Biochemist: The target is a response regulator from Acidobacteriota, possibly just one domain of it, and the binder is a nanobody of 112 residues.

Target sequence: MNEPKKVLIIDDDIDFVRAIRTLLESSGFVVQSASSGREGINLAQTSNPDLILLDVMMSERTEGFFVLQEMRRIPSLSRTPIIVVSSIYTEEPIFRVDPEAGWLPANLFLAKPIDPARLLAEVRRFTSQSADLEASGTPGKEQR

Starting nanobody: EVQLVESGGGLVQAGGSLRLSCVASGIEKIGPFMAWYRQPPGNERDWVATIVKNRIDYADSVKGRFTVSRDNAKNTLYLQMNSLEPEDTATYYCWDAKYDIWGQGTLVTVSS

This is the structural model for those sequences.
């Protein structure tokens, strides 16, 4: 019997977090949330989530990107899938002002307001116990 | 069996209005998290709007023109579409997140 997959939401928008919690819990996920990068990193280390949803626009734009880098340096989190969910349009040149953003191991960027069926599908993809991955050997890089 | 059935689509002139309905059957109550999507001819399905409890979010392309509401007594989700444009031409679908199910769709055609 498989344990339910755990998703950690790191976002200070309470109403957004409630909506996404409703989405994911109704679909069988266990959800935890943190309202800051510091709280988020601490909770990620103690709970070892199967996936992290991270808003890089919580307190300061560069702070969210440092959170990504910091989690990558923590061994237990270095391979944890991270979906960035943000008001920043990720295809904008302004988003590229921080060169370290191009080095971050985020797996997917989704703009707010969120397409919820898309988010659910991506969360399922990144948290599957990889029946598909085990059967076929997934390519090393996943796009969208 | 849970099923969703959309209705209310049709042909309308630009600037006109339509109200779409999504009726759920096989459940006592529609879920707390539902959404409207649309699929323009030859394109992928696009998100239109989400309703979850008291929160409603809209895609930028429809904000101010479309309104989502629900009637729990009728187990029905609505999409009021005003100021329709030819770009709104699509098959419209409702989605219930809890069951991850889609309706059959209802076609909306907006003529110029």
């Amino acid at each position: 019997m498989n344990e339910p997959k755990k998703v950690l939401i790191i976002d200070d928008d309470i109403d957004f977090v409630r909506a996404i919690r409703t989405l994911l819990e109704s679909s069988g996920f266990v959800v935890q949330s943190a309202s800051s990068g510091r709280e988020g990193i601490n909770l990620a280390q103690t709970s070892n989530p199967d996936l992290i949803l991270l808003d890089v626009m919580m307190s300061e734009r560069t702070e969210g990107f440092f959170v990504l880098q910091e989690m990558r340096r923590i061994p237990s989190l270095s391979r944890t899938p991270i979906i960035v969910v943000s008001s920043i349009y990720t295809e904008e040149p302004i988003f590229r002002v921080d060169p370290e953003a191009g080095w971050l191991p985020a797996n997917l960027f989704l703009a707010k307001p969120i397409d919820p069926a898309r988010l659910l599908a991506e969360v399922r993809r990144f948290t599957s116990q990889s029946a598909d991955l085990e059967a076929s050997g997934t390519p090393g890089k996943e796009q969208r | 069996e849970v099923q969703l059935v959309e209705s209310g689509g049709g042909l309308v002139q630009a600037g006109g209005s339509l109200r779409l309905s999504c009726v759920a059957s096989g459940i006592e109550k529609i879920g707390p998290f539902m959404a409207w999507y649309r699929q323009p001819p030859g394109n992928e399905r696009d998100w239109v709007a989400t309703i979850v409890k008291n929160r409603i979010d809209y895609a930028d392309s429809v904000k101010g023109r479309f309104t989502v509401s629900r009637d729990n007594a009728k187990n029905t989700l609505y999409l009021q579409m005003n100021s329709l444009e030819p770009e709104d031409t699509a098959t419209y679908y409702c989605w219930d997140a809890k069951y991850d199910i889609w309706g059959q769709g209802t076609l909306v055609t907006v003529s110029s």

How does the starting design sit?

Structural biologist: Every structure and binding effect here is a prediction and may be mistaken. Numbering runs sequentially along each chain, with no antibody scheme.

The nanobody covers two helices of the target and an adjoining loop. From CDR1, P32 rests on the target's T22, and F33 lies against T22, L23 and P116. From CDR2, V52 meets A19 and T22, while R55 leans on D15 and hydrogen-bonds to its backbone. From CDR3, W95 covers L23, P116, A117 and L120, and D100 forms a salt bridge with R124.

The framework takes part too. Its Y37 hydrogen-bonds to the target's D115 and the backbone of A117, W47 lies over P113, D115 and P116, and W102 touches A117.

Biochemist: What does F33→M do in the binder's CDR1?

Structural biologist: It is predicted to weaken binding. The phenylalanine ring spans the target's T22, L23 and P116, whereas with methionine the complex has no reliable placement, so there are no new contacts to describe. Methionine is hydrophobic too, which suggests that this patch prefers a broad, rigid ring to a flexible chain. The starting sequence remains the working design.

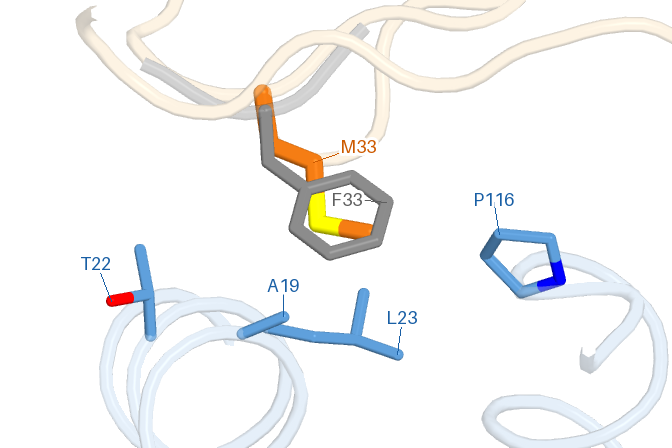
F33→M near the target's A19, T22, L23 and P116, with the old side chain in gray, the new one in orange and target residues in blue. Throughout, dashed lines are the polar contacts of just the one model drawn; the text follows the consensus of the predictions, so the two can differ.

Biochemist: And F33→M together with R55→G?

Structural biologist: The calculation disfavors the pair, and the binder's position becomes uncertain. Besides losing the ring, it loses the side chain that reaches the target's D15. Since F33→M is unfavorable alone, glycine's share is unclear.

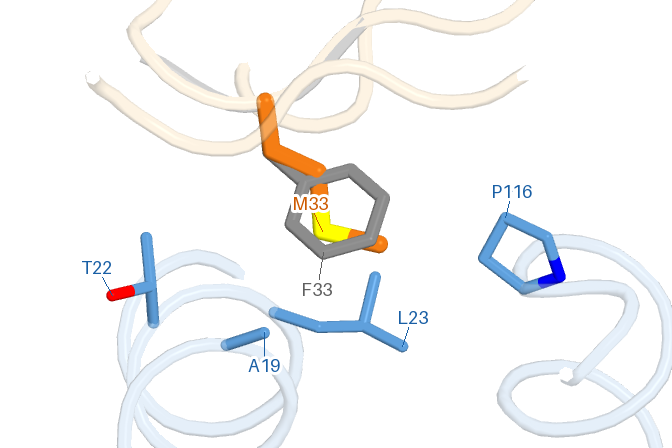
F33→M with the target's A19, T22, L23 and P116, the variant laid onto the earlier design's pose.

Biochemist: How does R55→Q fare by itself?

Structural biologist: It is expected to hurt. Arginine lies against the target's D15 and donates a hydrogen bond to its backbone. Glutamine can also donate hydrogen bonds, but it is shorter and neutral, and no dependable binding mode emerges. Polarity alone seems insufficient here.

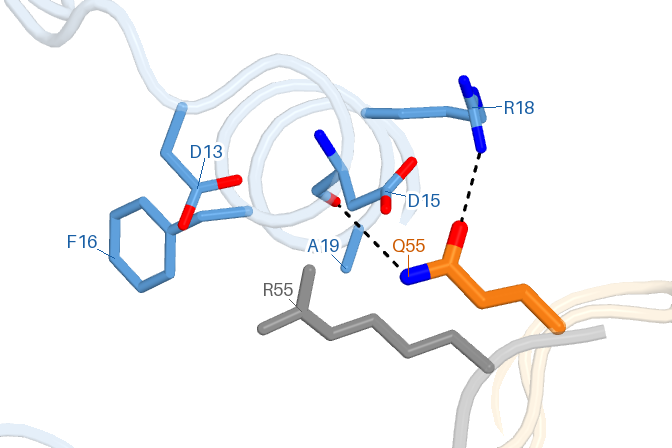
R55→Q near the target's D13, D15, F16, R18 and A19.

Biochemist: What about R55→N with A97→P?

Structural biologist: The modelled interface deteriorates, leaving the arrangement unresolved. Asparagine has even less reach toward the target's D15 than glutamine. The binder's A97, in CDR3, only grazes L23, S27 and L120, but proline restricts the backbone and could reshape that loop. Either edit might be responsible.

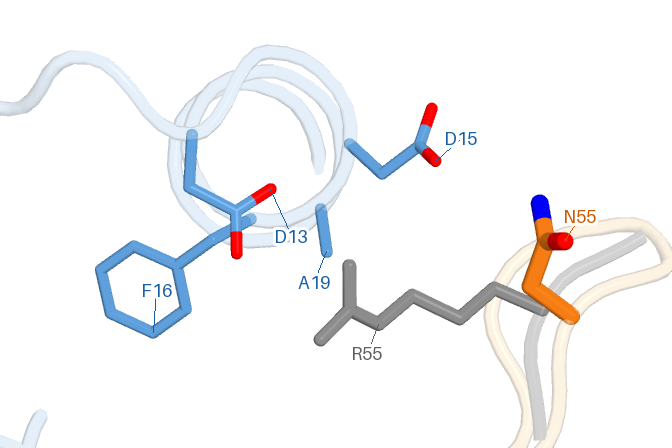
R55→N with the target's D13, D15, F16 and A19, the variant superposed on the earlier design's pose.

Biochemist: Suppose F33→L is combined with D100→S.

Structural biologist: That is predicted to weaken binding, and the variant cannot be placed with confidence. Leucine offers less surface than phenylalanine to the target's T22, L23 and P116, and serine cannot form a salt bridge with R124. Two separate parts of the interface change at once, so their effects can't be told apart.

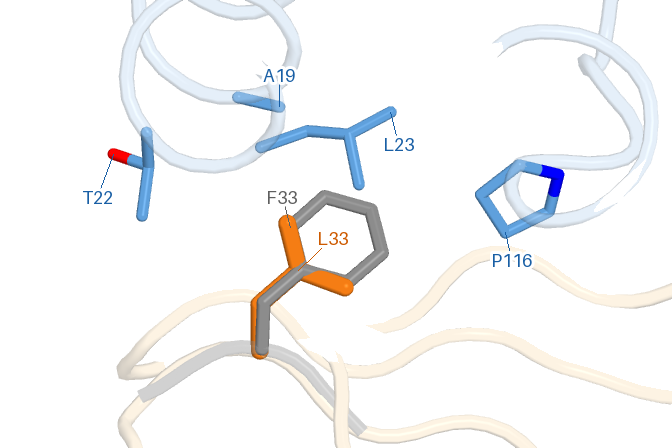
F33→L with the target's A19, T22, L23 and P116, the variant overlaid on the earlier design's pose.

Biochemist: How does R55→L compare with the working design?

Structural biologist: It is disfavored by the calculation. Leucine's side chain cannot make arginine's hydrogen bond to the target's D15 backbone, and no trustworthy pose is found. A short, branched hydrocarbon is probably a poor match for this partly acidic edge.

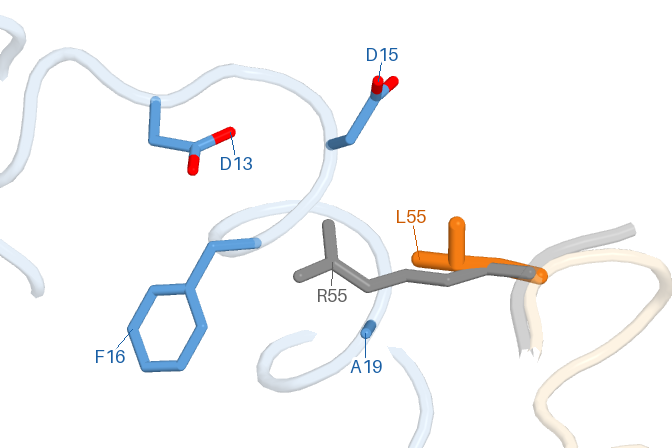
R55→L with the target's D13, D15, F16 and A19, the variant laid onto the earlier design's pose.

Biochemist: And R55→K?

Structural biologist: That edit is expected to hurt as well. Lysine keeps the positive charge, yet arginine's hold on the target's D15 gives way to an uncertain placement. Charge is apparently not enough, and the size or flat shape of arginine's guanidinium group may matter. The working design is still the starting one.

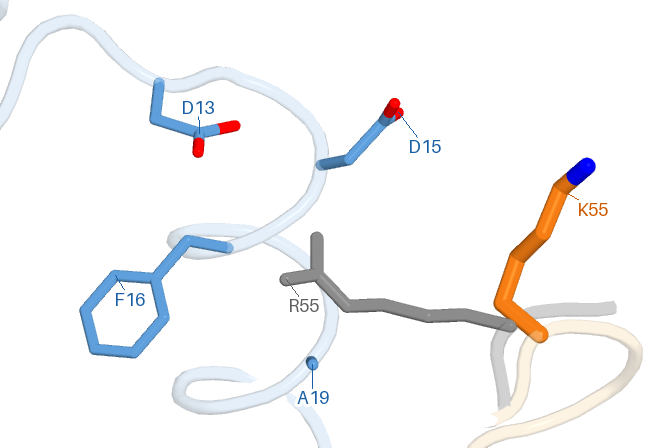
R55→K with the target's D13, D15, F16 and A19, the variant set on the earlier design's pose.

Biochemist: What happens with V52→S, in CDR2?

Structural biologist: The modelled interface improves greatly. Valine presses against the target's A19 and T22, while the smaller serine only brushes A19. Meanwhile the binder's F33 gains contact with A19, and R55 now lies against F16 and A19 and forms a salt bridge with D13.

My inference is that the branched valine holds its neighbors off the helix, and serine lets them settle in. A residue's own contacts can be a poor guide to its worth. This variant becomes the working design.

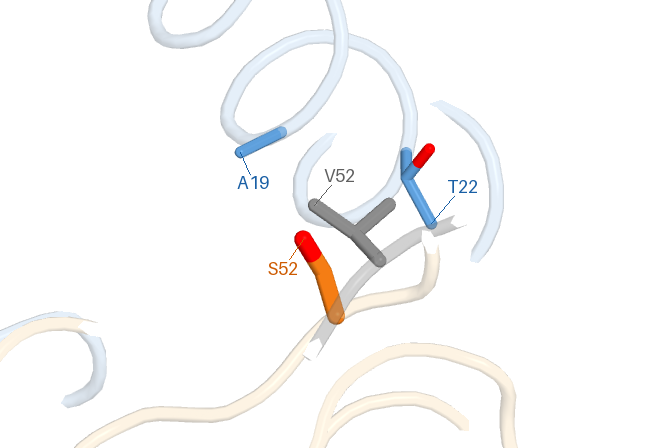
V52→S beside the target's A19 and T22.

Biochemist: With that in place, what does D57→N do?

Structural biologist: Predicted binding is essentially unchanged. The binder's D57 only skims the target's P113, and asparagine makes no consistent contact. The charge at this peripheral position seems to matter little, and the working design keeps its aspartate.

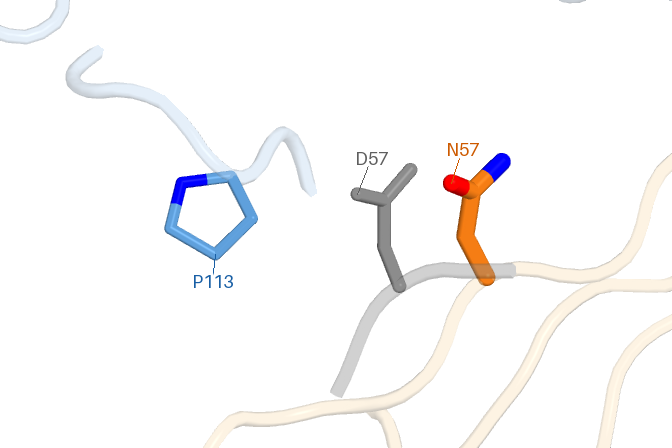
D57→N near the target's P113.

Biochemist: What about F33→N paired with R55→I?

Structural biologist: The pair is predicted to weaken binding severely, with no credible pose left. Asparagine puts a small polar group where the ring covers the target's hydrophobic A19, L23 and P116. Isoleucine cannot keep arginine's salt bridge to D13 and has less reach toward F16 and A19. Both could contribute.

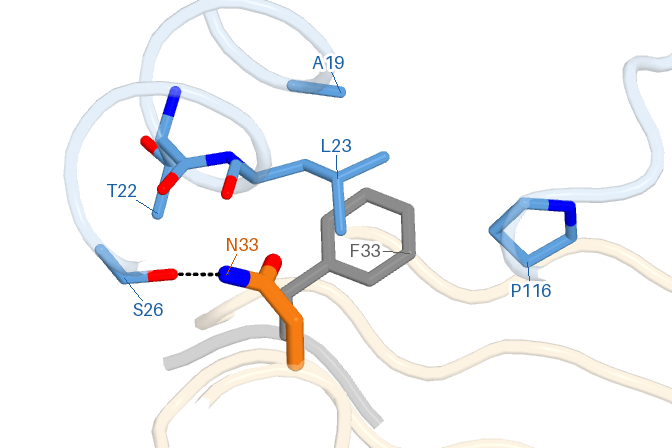
F33→N near the target's A19, T22, L23, S26 and P116.

Biochemist: And R55→Y?

Structural biologist: The calculation favors it. Arginine's salt bridge to the target's D13 goes, as does its contact with F16, and tyrosine lies against D15 and A19 instead. So a positive charge is not required.

Tyrosine and arginine are both large, with a flat group and a polar tip, and that may be what suits this stretch of helix. It would fit the earlier results for glutamine, leucine and lysine, although those variants still have V52. The working design now carries S52 and Y55.

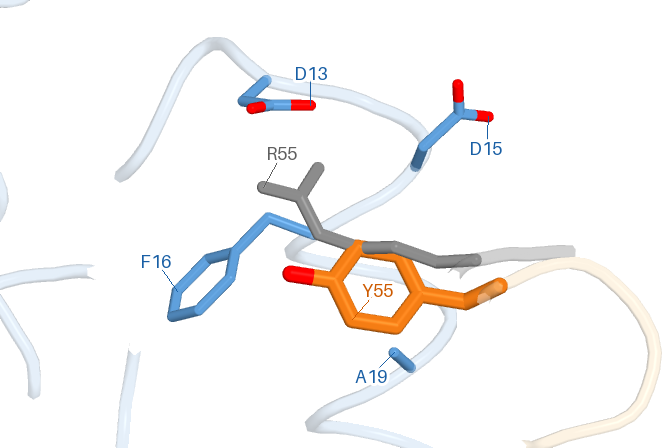
R55→Y near the target's D13, D15, F16 and A19.

Biochemist: How do Y58→R and D100→L fare together?

Structural biologist: The modelled interface deteriorates sharply, and the binder has no well-defined position. Its Y58 has only a glancing contact with the target's P113, while D100 pairs with R124, which leucine cannot do. The lost salt bridge is the more obvious suspect, but exchanging a ring for a positive charge at 58 could also disturb the binder.

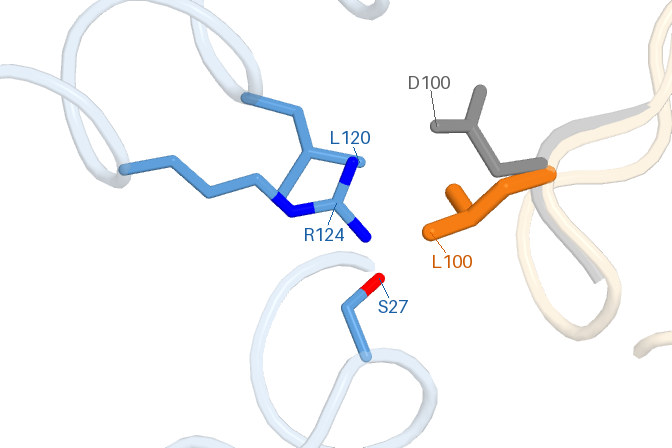
D100→L with the target's S27, L120 and R124, the variant laid onto the earlier design's pose.

Biochemist: What if Y55→M comes with D100→H?

Structural biologist: That is expected to hurt a great deal. Methionine removes the ring lying on the target's D15 and A19, and histidine lacks the negative charge that complements R124. With no reliable model of this complex, the damage can't be divided between them.

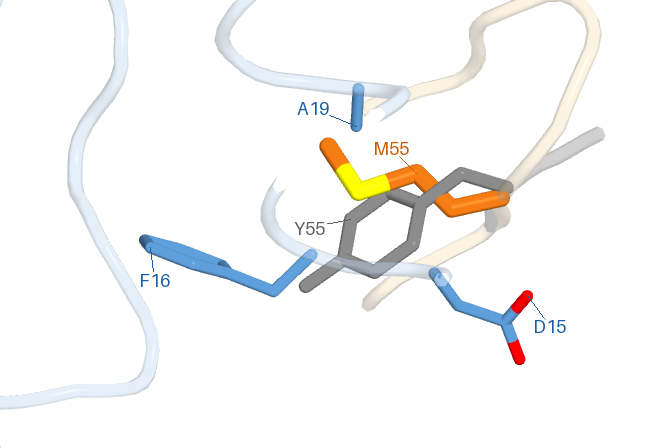
Y55→M with the target's D15, F16 and A19, the variant superposed on the earlier design's pose.

Biochemist: And P32→A with D100→Y?

Structural biologist: The calculation strongly disfavors this variant and leaves its placement in doubt. The binder's P32 rests on the target's T22 and S26, and alanine would offer less surface and a looser CDR1. Tyrosine cannot replace the salt bridge to R124. Every variant so far that loses D100 does worse, though each also has another edit. The working design stays as it is.

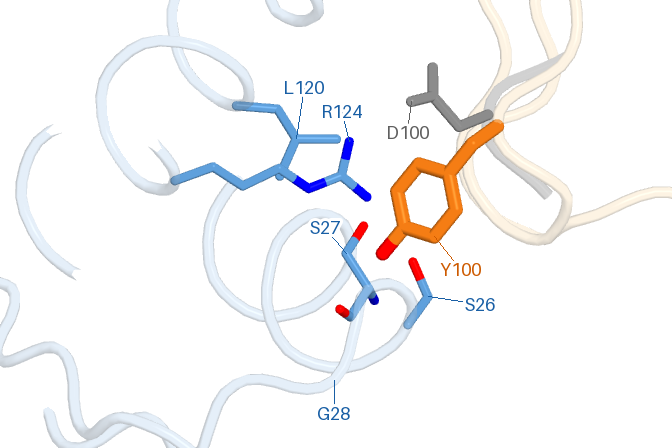
D100→Y with the target's S26, S27, G28, L120 and R124, the variant overlaid on the earlier design's pose.

Biochemist: What do M34→L and D57→S do?

Structural biologist: Together they are predicted to strengthen binding. Neither methionine nor leucine at the binder's position 34 touches the target consistently, and serine at 57 skims P113 much as aspartate does, so their contacts don't explain the gain. The binder's Y55 now also reaches F16, which may reflect a subtle shift in the loops. Neither edit can be credited alone, and both enter the working design.

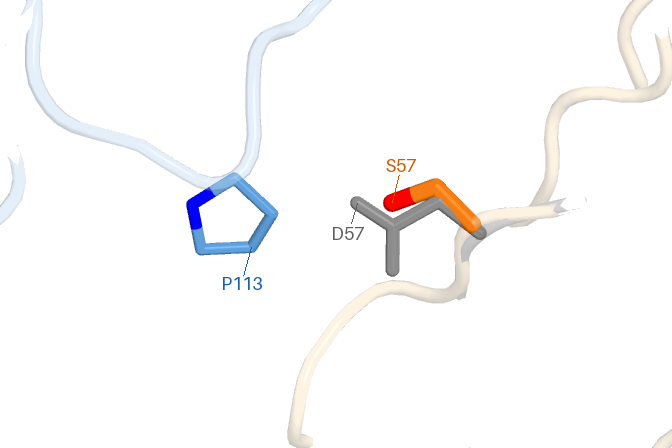
D57→S near the target's P113.

Biochemist: What happens with S52→V and Y55→R, the starting residues at those positions?

Structural biologist: The modelled interface deteriorates. Valine again presses on the target's A19 and T22, which serine only brushes, and the binder's F33 loses A19. That agrees with the idea that valine crowds its neighbor.

Arginine trades tyrosine's contacts with D15, F16 and A19 for a salt bridge to D15, but it also comes close to the like-charged R18. The backbone of the binder's A97 gains a hydrogen bond to S27. These new polar contacts apparently don't make up for the losses, and the working design keeps S52 and Y55.

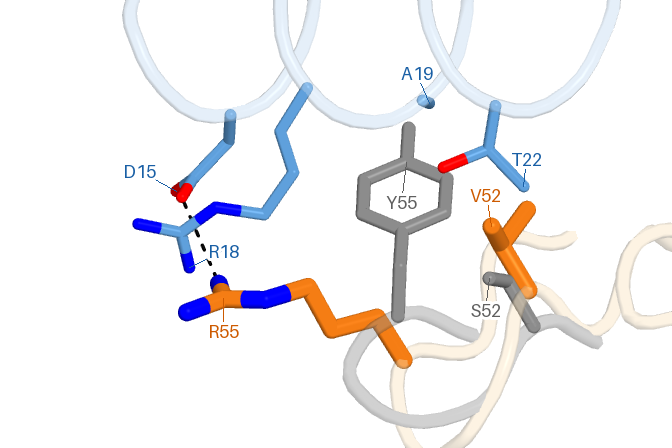
Y55→R and S52→V with the target's D15, R18, A19 and T22, the old binder laid onto the new pose.

Biochemist: Which design is best overall?

Structural biologist: The one with M34→L, V52→S, R55→Y and D57→S. It is predicted to bind far better than the start, and its interface is modelled with confidence.

Final nanobody: EVQLVESGGGLVQAGGSLRLSCVASGIEKIGPFLAWYRQPPGNERDWVATISKNYISYADSVKGRFTVSRDNAKNTLYLQMNSLEPEDTATYYCWDAKYDIWGQGTLVTVSS

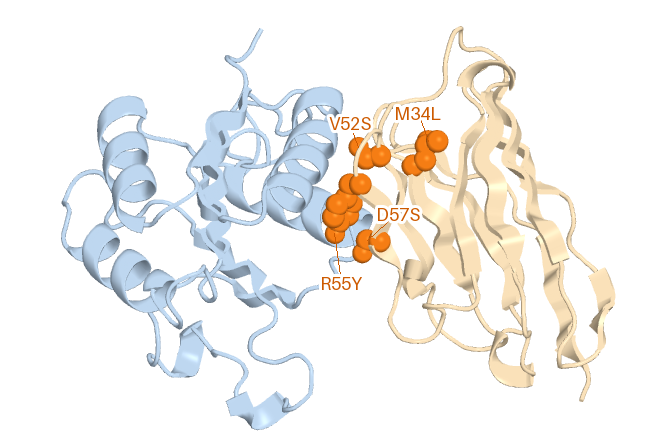
The whole final complex, with the target in pale blue, the binder in pale orange and the side chains that differ from the start as orange spheres.

Biochemist: So what does this target want from a binder?

Structural biologist: The predictions favor aromatic cover for its hydrophobic patch. The binder's F33 lies over A19, L23 and P116, and W95 over L23, P116, A117 and L120. Framework residues Y37, W47 and W102 hold the stretch from P113 to A117, with Y37 adding hydrogen bonds. Of these, only F33 is varied, so the case for the others rests on their contacts.

In CDR2, the predictions favor a small serine at 52, which seems to leave room around the target's A19, and a large, flat tyrosine at 55 against D15, F16 and A19. At the rim, the binder's P32 meets T22 and S26, N54 meets R18, and K98 meets S26. An acidic residue at 100, facing R124, looks worth keeping, and L34 with S57 is favored as a pair.

They argue against giving up the ring at 33, putting valine at 52, or using a smaller side chain or lysine at 55. They also caution against chasing a salt bridge at 55 at the expense of a close fit along the helix.